The target was a CBM20 domain-containing protein from Opitutae: MPAVKSTAPRPVLTEITAAVDVGFGNTLYLRGEGPGLSWEKGIPLACVSSERWLVTVGETNKPVVCKFLINDLTWSTGEDYVVAPGSSVVLSPTF

The starting antibody Fv, numbered sequentially along each chain: VH: QVQLQQSGAELVKPGASVKLSCKASGYGSPFPYVNWVRQRPEQGLEWIGWIDPDNGKTQYNEKFKGKATLTTDTSSSTAYMQLSRLTSEDSAVYFCARGIGSYNRLYWGQGTLVTVSA VL: DIVMTQSPATLSVTPGDRVSLSCRASQSIELGLHWYQQKSHESPRLLIKYAAILLSGIPSRFSGSGSGSDFTLSINSVEPEDVGVYYCQNTKNGNRTFGAGTKLELK

Co-folded model of the target and the binder:
């Protein structure tokens, strides 16, 4: 009889939605600390709508620390965003 | 790598004012918020306030409003704190520190001793 | 203002002990809690940011946990060089207030 596959916990990823309009033709980027993130080069967020951007950060047990950039050039204002590991949040960066 | 150099010790009389400086030695990267912290003899750390050198925005601990005034000179990468109407309760070491922010380079200055004595 | 309460005020330890230092905020600060170490006659040093992120160059015996209003700094095997005062700091909403500190000393 084949071994019954146990119900392993599914990975819980950190989801970040940015609610912002950065203008036609621009792309929103994320830099920070977390799986797949660095402060030196941003990763693009997926454009869901004109005012919604989405990115998923890999599995971690540490807070995700980040800021946003337009075209990986123009930083969002203010302090870093800190996102609990495994959570799903909506952030509203300004530029 | 990036260092904060603070001005030298001050010996002043009650009622006087003093202006302390905190110079960043380093690169042309965006200069993060500068925090100021007081530590009186045998006491803990007291946050005074911070200043954003990019736009001059400040936030003060309410205890220090009217006592401390924070400014910057971006051309020289220097932050300043003026302390006014000094009393013996203001005798302390005053630190500047980069705030926690977009850079993984949080540093404290070496501190400036201010002694208020008649 | 948010009050940061640290306990104990003083902790006497023997090298090799596992220790925990407590920091409580008077209201939720989410993950906006940071831990500093200050050794005698030195500037404070940031050990842990955002409750649990250990800074580069800090020994792995240090760890942080908690969220909301209750936070813990742990040292899993104290060494003599760990003597000093440990401060927690709140940074929510632009505040930067410190707790009163926990003094770690050798027996």
């Amino acid at each position: 009889m084949p071994a019954v596959k146990s119900t392993a916990p599914r990975p819980v990823l950190t989801e970040i939605t940015a609610a912002v309009d950065v203008g036609f033709g621009n792309t929103l980027y994320l830099r920070g600390e977390g799986p797949g993130l660095s402060w030196e080069k941003g990763i693009p967020l997926a454009c869901v709508s004109s005012e919604r951007w989405l990115v998923t950060v890999g599995e971690t047990n540490k807070p995700v620390v980040c800021k946003f950039l337009i075209n990986d050039l123009t930083w969002s204002t203010g302090e870093d965003y800190v996102v609990a590991p495994g959570s799903s949040v909506v952030l509203s960066p300004t530029f | 790598q990036v260092q904060l150099q603070q001005s030298g010790a001050e010996l002043v009389k009650p009622g006087a004012s003093v202006k302390l400086s905190c110079k960043a030695s380093g690169y042309g990267s965006p200069f993060p918020y500068v925090n100021w912290v007081r530590q009186r003899p045998e006491q803990g750390l007291e946050w005074i306030g911070w200043i954003d050198p990019d736009n001059g925005k400040t936030q003060y601990n309410e205890k220090f409003k009217g006592k401390a005034t924070l400014t910057t000179d971006t051309s020289s990468s220097t932050a300043y704190m003026q302390l006014s109407r000094l009393t013996s309760e203001d005798s302390a070491v005053y630190f500047c520190a980069r705030g926690i922010g977009s850079y993984n380079r949080l540093y404290w200055g070496q501190g400036t001793l201010v002694t208020v004595s008649a | 203002d948010i009050v940061m309460t640290q306990s104990p005020a003083t902790l006497s330890v023997t090298p090799g002990d596992r220790v925990s230092l407590s920091c409580r905020a008077s209201q939720s600060i989410e993950l906006g809690l940071h831990w500093y170490q200050q050794k005698s006659h030195e500037s404070p040093r940031l050990l842990i940011k955002y409750a649990a992120i250990l800074l580069s160059g800090i020994p792995s015996r240090f760890s942080g946990s908690g969220s909301g209003s209750d936070f813990t700094l742990s040292i899993n095997s104290v060494e003599p060089e760990d003597v000093g005062v440990y401060y927690c700091q709140n940074t929510k909403n632009g505040n930067r207030t410190f707790g009163a500190g926990t003094k770690l000393e050798l027996k």

All structures and outcomes here came from computational prediction, and none was confirmed by experiment.

## Light-chain Y50W

Light-chain Tyr50, in CDR-L2, rested against Val65 and Val82, two strand residues of the target. The Y50W swap was worth a look because it impaired predicted binding. Tryptophan still reached both valines, so the contacts alone did not explain the drop, though its larger ring may have fitted less neatly.

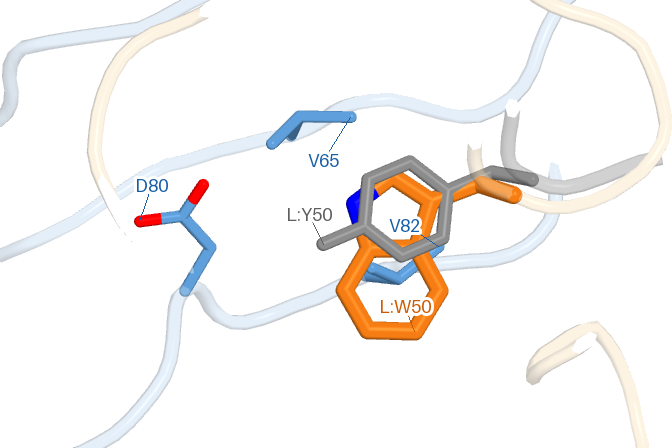
Light-chain Y50W near target Val65, Asp80 and Val82, with the old side chain in gray, the new one in orange and target residues in blue. These views use one predicted model apiece and draw its polar contacts as dashes; the text counts only contacts that most of the models share.

## Light-chain Y50E

Y50E replaced the same valine-contacting tyrosine with glutamate. Compared with the best design so far, still the starting one, this mutant showed a large loss of predicted affinity. It could not be placed reliably on the target. Burying a charge against valines is costly, and losing the ring probably hurt as well.

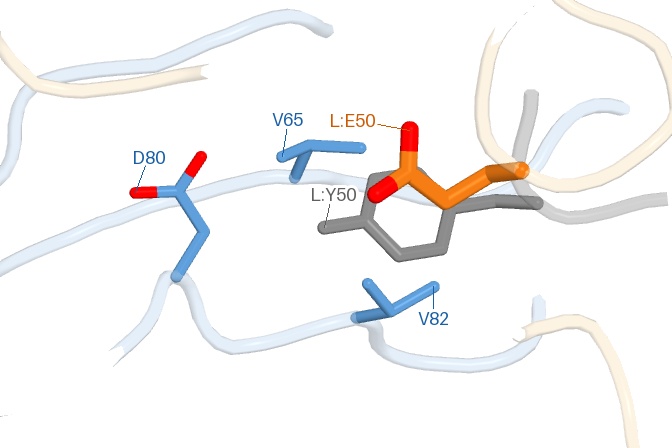
Light-chain Y50E beside target Val65, Asp80 and Val82.

## Light-chain Y50S

Y50S kept a hydroxyl at light-chain position 50 but removed the ring that lay on the two valines. Against the best design so far, the mutant lost heavily on predicted affinity. Its binding mode was uncertain. Serine was probably too small to cover the valines, and a hydroxyl alone was no substitute.

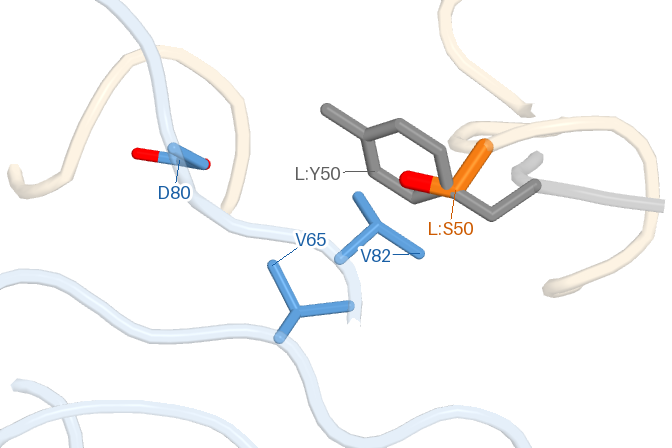
Light-chain Y50S with target Val65, Asp80 and Val82.

## Light-chain Y50Q

Y50Q offered target Val65 and Val82 a neutral amide in place of light-chain Tyr50. With the best design so far as the baseline, it sharply lowered predicted affinity. Again no dependable pose emerged. Since glutamine is uncharged and longer than serine, the likely problem was the missing broad, nonpolar face.

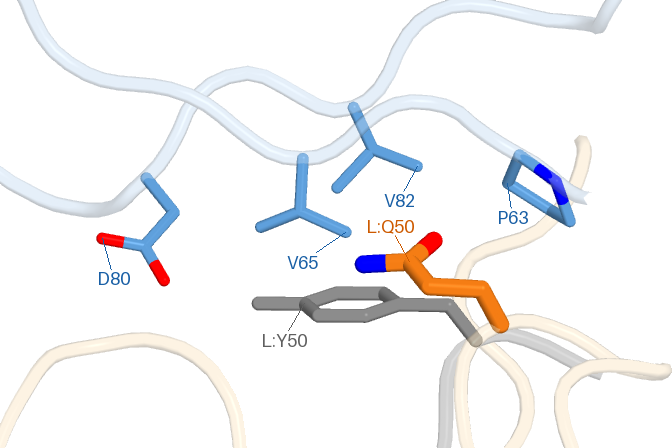
Light-chain Y50Q laid onto the earlier design's pose, near target Pro63, Val65, Asp80 and Val82.

## Light-chain G32K

Light-chain Gly32, in CDR-L1, had no consistent contact with the target. Carrying G32K, the binder was predicted to interact more strongly than the best design so far, and the swap was kept. Lys32 leaned against target Val82. Lysine has a long hydrocarbon stem beneath its charged tip, which probably added packing where glycine had no side chain to offer.

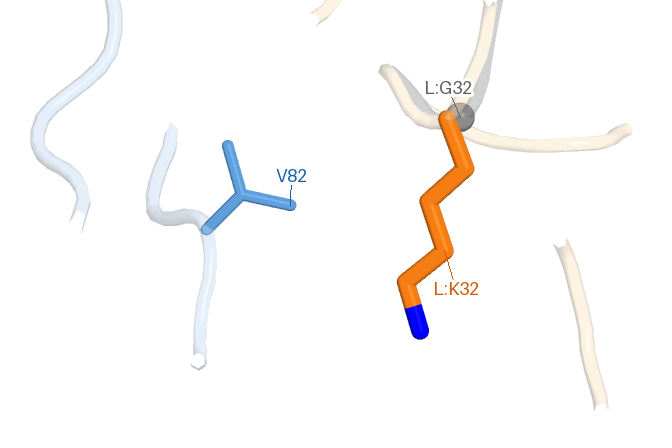
Light-chain G32K next to target Val82.

## Heavy-chain N104R

Heavy-chain Asn104, in CDR-H3, made no lasting contact with the target. N104R deserved a look because it improved predicted binding, and it was carried forward with G32K. Arg104 lay against Trp39 in a target loop. Arginine's reach and its flat, positively charged end suit an aromatic ring, which plausibly explained the gain.

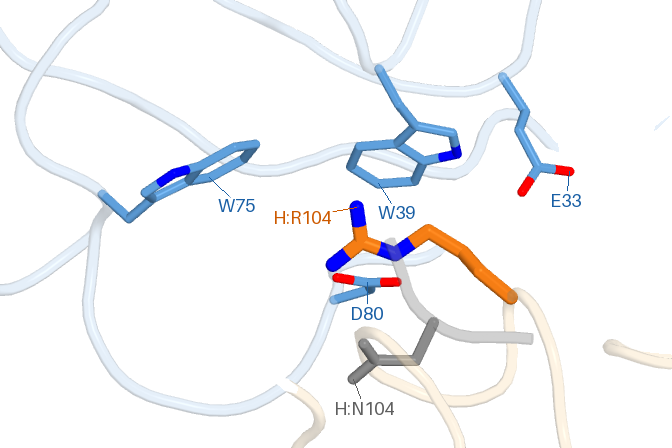
Heavy-chain N104R, with the old binder laid onto the new pose, among target Glu33, Trp39, Trp75 and Asp80.

## Light-chain G94K

Light-chain Gly94, in CDR-L3, only grazed target Glu79. Compared with the best design so far, the G94K mutant showed essentially no change in predicted affinity, and it was not kept. Lys94 found no stable partner, so the nearby acid yielded no salt bridge. Elsewhere, heavy-chain Arg104 came near the similarly charged target Lys67, and light-chain Ala52 lost a backbone hydrogen bond to target Lys62.

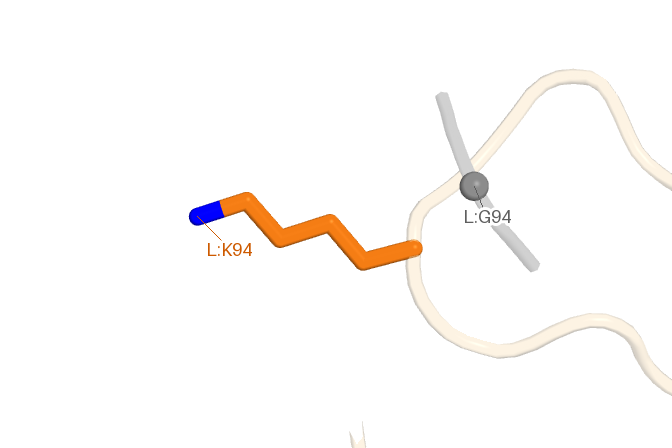
Light-chain G94K, with the old binder laid onto the new pose and no target residue close enough to be drawn.

## Light-chain I53T

Light-chain Ile53, in CDR-L2, sat against Pro63 in a target loop. The I53T mutant lost to the best design so far by a wide margin on predicted affinity. Its position on the target was left in doubt. Threonine keeps isoleucine's branching near the backbone but is shorter and more polar, so it probably covered the proline ring poorly.

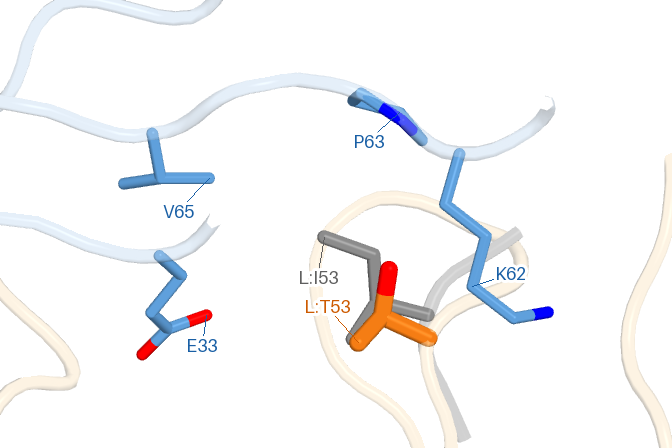
Light-chain I53T near target Glu33, Lys62, Pro63 and Val65.

## Light-chain Y50M

Y50M put a flexible, nonpolar side chain where light-chain Tyr50 met target Val65 and Val82. Relative to the best design so far, it greatly lowered predicted affinity. The mutant had no trustworthy docked arrangement. Hydrophobicity alone therefore seemed insufficient: only tyrosine and tryptophan had supported a defined complex, suggesting that the valines favored a flat, rigid ring.

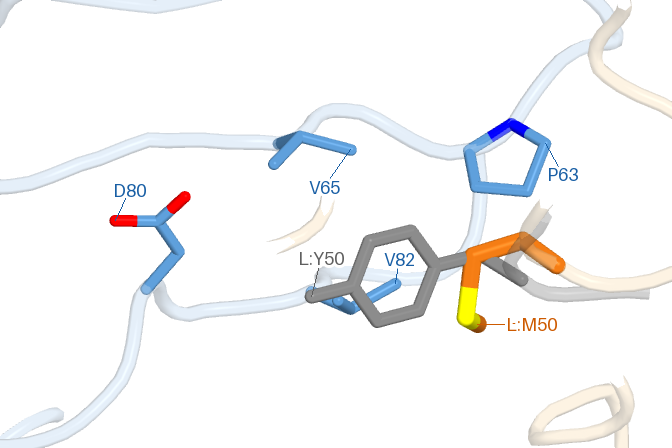
Light-chain Y50M beside target Pro63, Val65, Asp80 and Val82.

## Heavy-chain R104A

R104A trimmed the heavy-chain arginine that lay against target Trp39 down to a methyl group. The mutant's modelled interaction was weaker than that of the best design so far. Ala104 did not engage the target, and light-chain Ala52 lost its backbone hydrogen bond to target Lys62. Heavy-chain Ser102 gained a backbone hydrogen bond to target Asp80, and heavy-chain Tyr103 met target Trp75, but these apparently did not make up for the arginine.

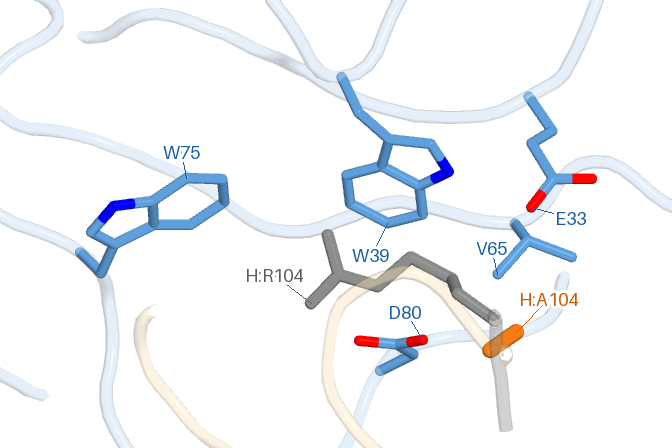
Heavy-chain R104A among target Glu33, Trp39, Val65, Trp75 and Asp80.

## Heavy-chain S102T

Heavy-chain Ser102, in CDR-H3, was touching target Asp80 at this stage. S102T was instructive because it left predicted binding about where it was, and serine stayed. Thr102 only brushed Asp80. That the contact could fade at no clear cost suggested that this side chain contributed little.

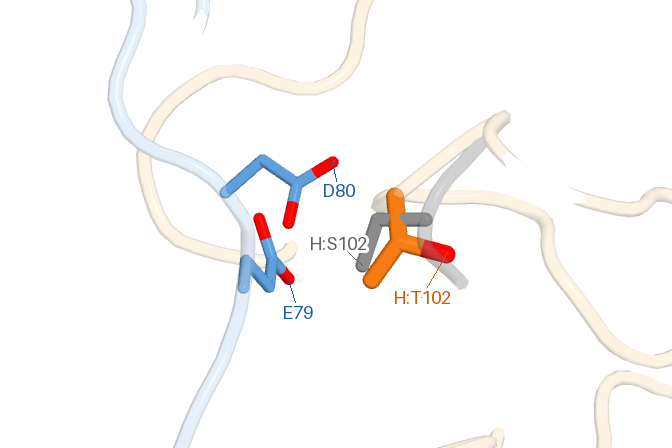
Heavy-chain S102T near target Glu79 and Asp80.

## Light-chain L31F

Light-chain Leu31, in CDR-L1, nestled against target Pro63, Val82 and Ala84. Compared with the best design so far, the L31F mutant showed a large loss of predicted affinity. Phe31 kept Pro63 and Ala84 and reached Pro85, but no longer met Val82. Light-chain Lys32 also lost Val82, and light-chain Ala52 lost its backbone hydrogen bond to target Lys62. The ring was probably too bulky for this spot and disturbed the neighboring contacts.

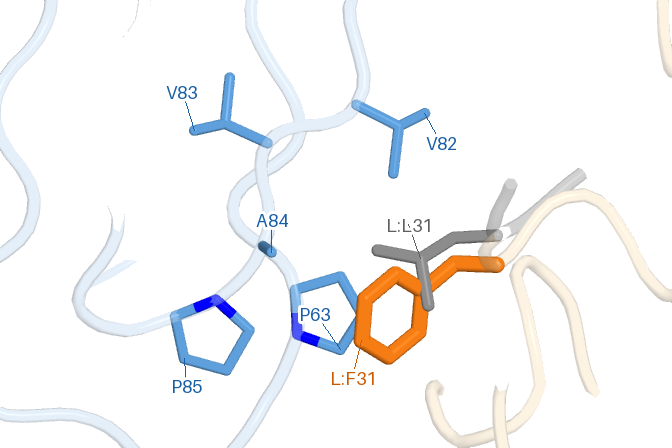
Light-chain L31F with target Pro63, Val82, Val83, Ala84 and Pro85.

## Light-chain L31N

L31N replaced the light-chain leucine on target Pro63, Val82 and Ala84 with a polar residue of similar size. Against the best design so far, this mutant lost badly on predicted affinity. No convincing pose was found. Those nonpolar side chains offer an amide no hydrogen-bond partners, so the site seemed to need both leucine's size and its hydrophobicity.

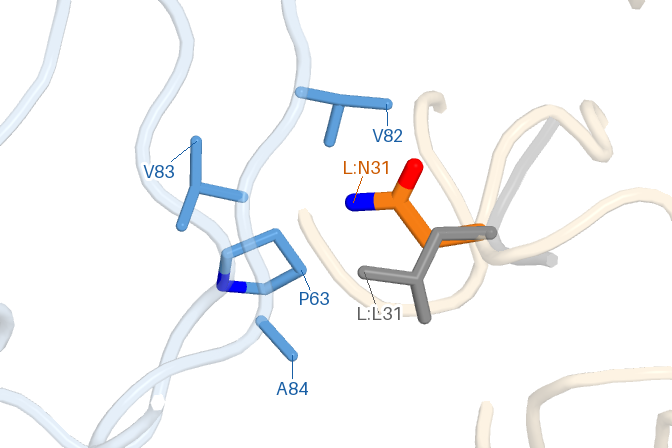
Light-chain L31N laid onto the earlier design's pose, near target Pro63, Val82, Val83 and Ala84.

## Heavy-chain R104M

R104M exchanged the heavy-chain arginine on target Trp39 for another long side chain, this one uncharged. Taking the best design so far as the baseline, it steeply lowered predicted affinity. Met104 made no persistent contact with the target, which suggested that arginine's charged, planar tip mattered beyond its length. The contacts did not show why methionine fared worse than alanine.

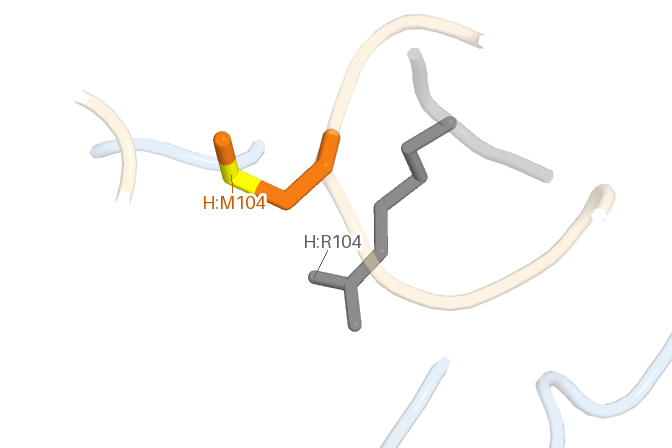
Heavy-chain R104M, with the old binder laid onto the new pose and no target residue near enough to be drawn.

## Light-chain I53L

I53L moved the branch point of light-chain Ile53, which rested on target Pro63. With this swap, the predicted interaction was stronger than that of the best design so far, and leucine was carried forward. Leu53 touched target Lys62 as well as Pro63, probably because its shape covered that loop better while staying nonpolar. The gain came even though light-chain Ala52 lost its backbone hydrogen bond to Lys62 and heavy-chain Arg104 approached the positive charge of target Lys67.

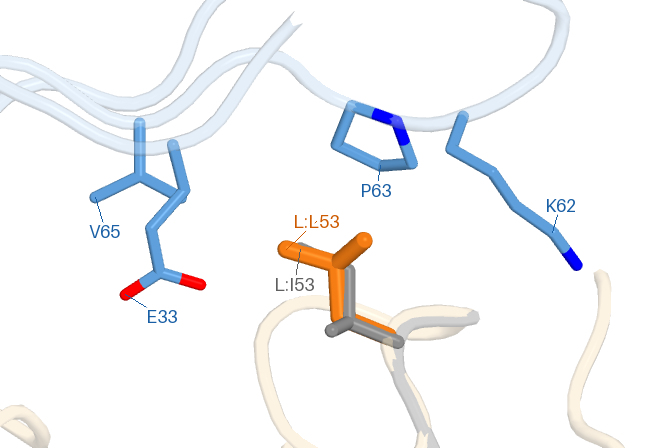
Light-chain I53L beside target Glu33, Lys62, Pro63 and Val65.

## Heavy-chain R104H

In the best design so far, heavy-chain Arg104 lay against target Trp39, formed a salt bridge with Asp80 and sat near Lys67. R104H was worth examining because it impaired predicted binding, and arginine stayed. His104 held no regular contact with the target. Heavy-chain Tyr103 took up target Trp39 and heavy-chain Tyr33 met target Glu79, while light-chain Ala52 left target Pro63. Shorter and mostly neutral, histidine probably could not serve both the tryptophan and the acid.

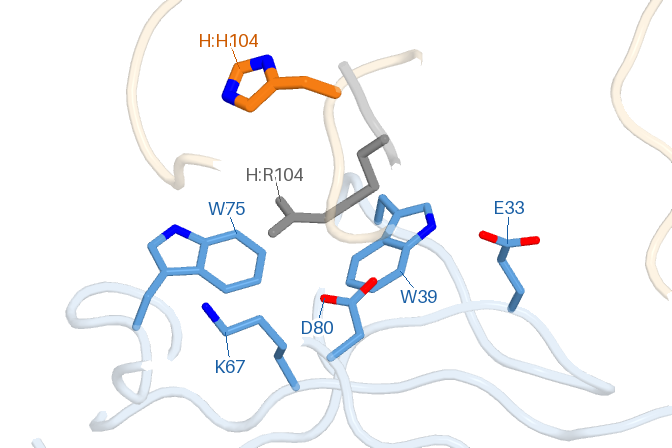
Heavy-chain R104H among target Glu33, Trp39, Lys67, Trp75 and Asp80.

## The resulting design

The best design overall carried light-chain G32K and I53L and heavy-chain N104R. It was predicted to bind far better than the starting design, with a confidently modelled interface.

Its sequence: VH: QVQLQQSGAELVKPGASVKLSCKASGYGSPFPYVNWVRQRPEQGLEWIGWIDPDNGKTQYNEKFKGKATLTTDTSSSTAYMQLSRLTSEDSAVYFCARGIGSYRRLYWGQGTLVTVSA VL: DIVMTQSPATLSVTPGDRVSLSCRASQSIELKLHWYQQKSHESPRLLIKYAALLLSGIPSRFSGSGSGSDFTLSINSVEPEDVGVYYCQNTKNGNRTFGAGTKLELK

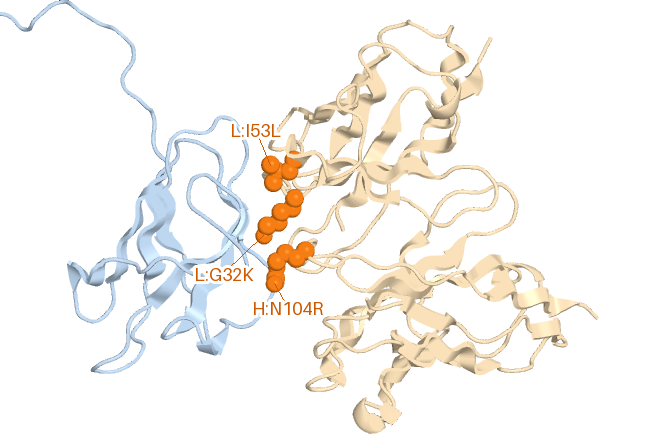
The whole final complex, with the target in pale blue, the binder in pale orange and side chains that differ from the start as orange spheres.

## What this target wants from a binder

The predictions favored close light-chain packing over the target's nonpolar patch of Pro63, Val65, Val82 and Ala84. That meant an aromatic ring at light-chain 50, tyrosine ahead of tryptophan, and leucine at both light-chain 31 and 53. Light-chain Lys32 added contact with Val82, and light-chain Ala52 touched Pro63.

Around that patch, the models favored arginine at heavy-chain 104, engaging target Trp39 and Asp80, over asparagine, alanine, methionine or histidine. Light-chain Lys49 and Arg96 formed salt bridges with target Glu33 and Glu79 in both the starting and final designs, although no swap tested their importance.

The predictions argued against polar replacements at light-chain 31 or 53, a bulky ring at light-chain 31, and giving up the ring at light-chain 50. Lysine at light-chain 94 and threonine at heavy-chain 102 made little difference. Added positive residues were predicted to help only where they actually met the target.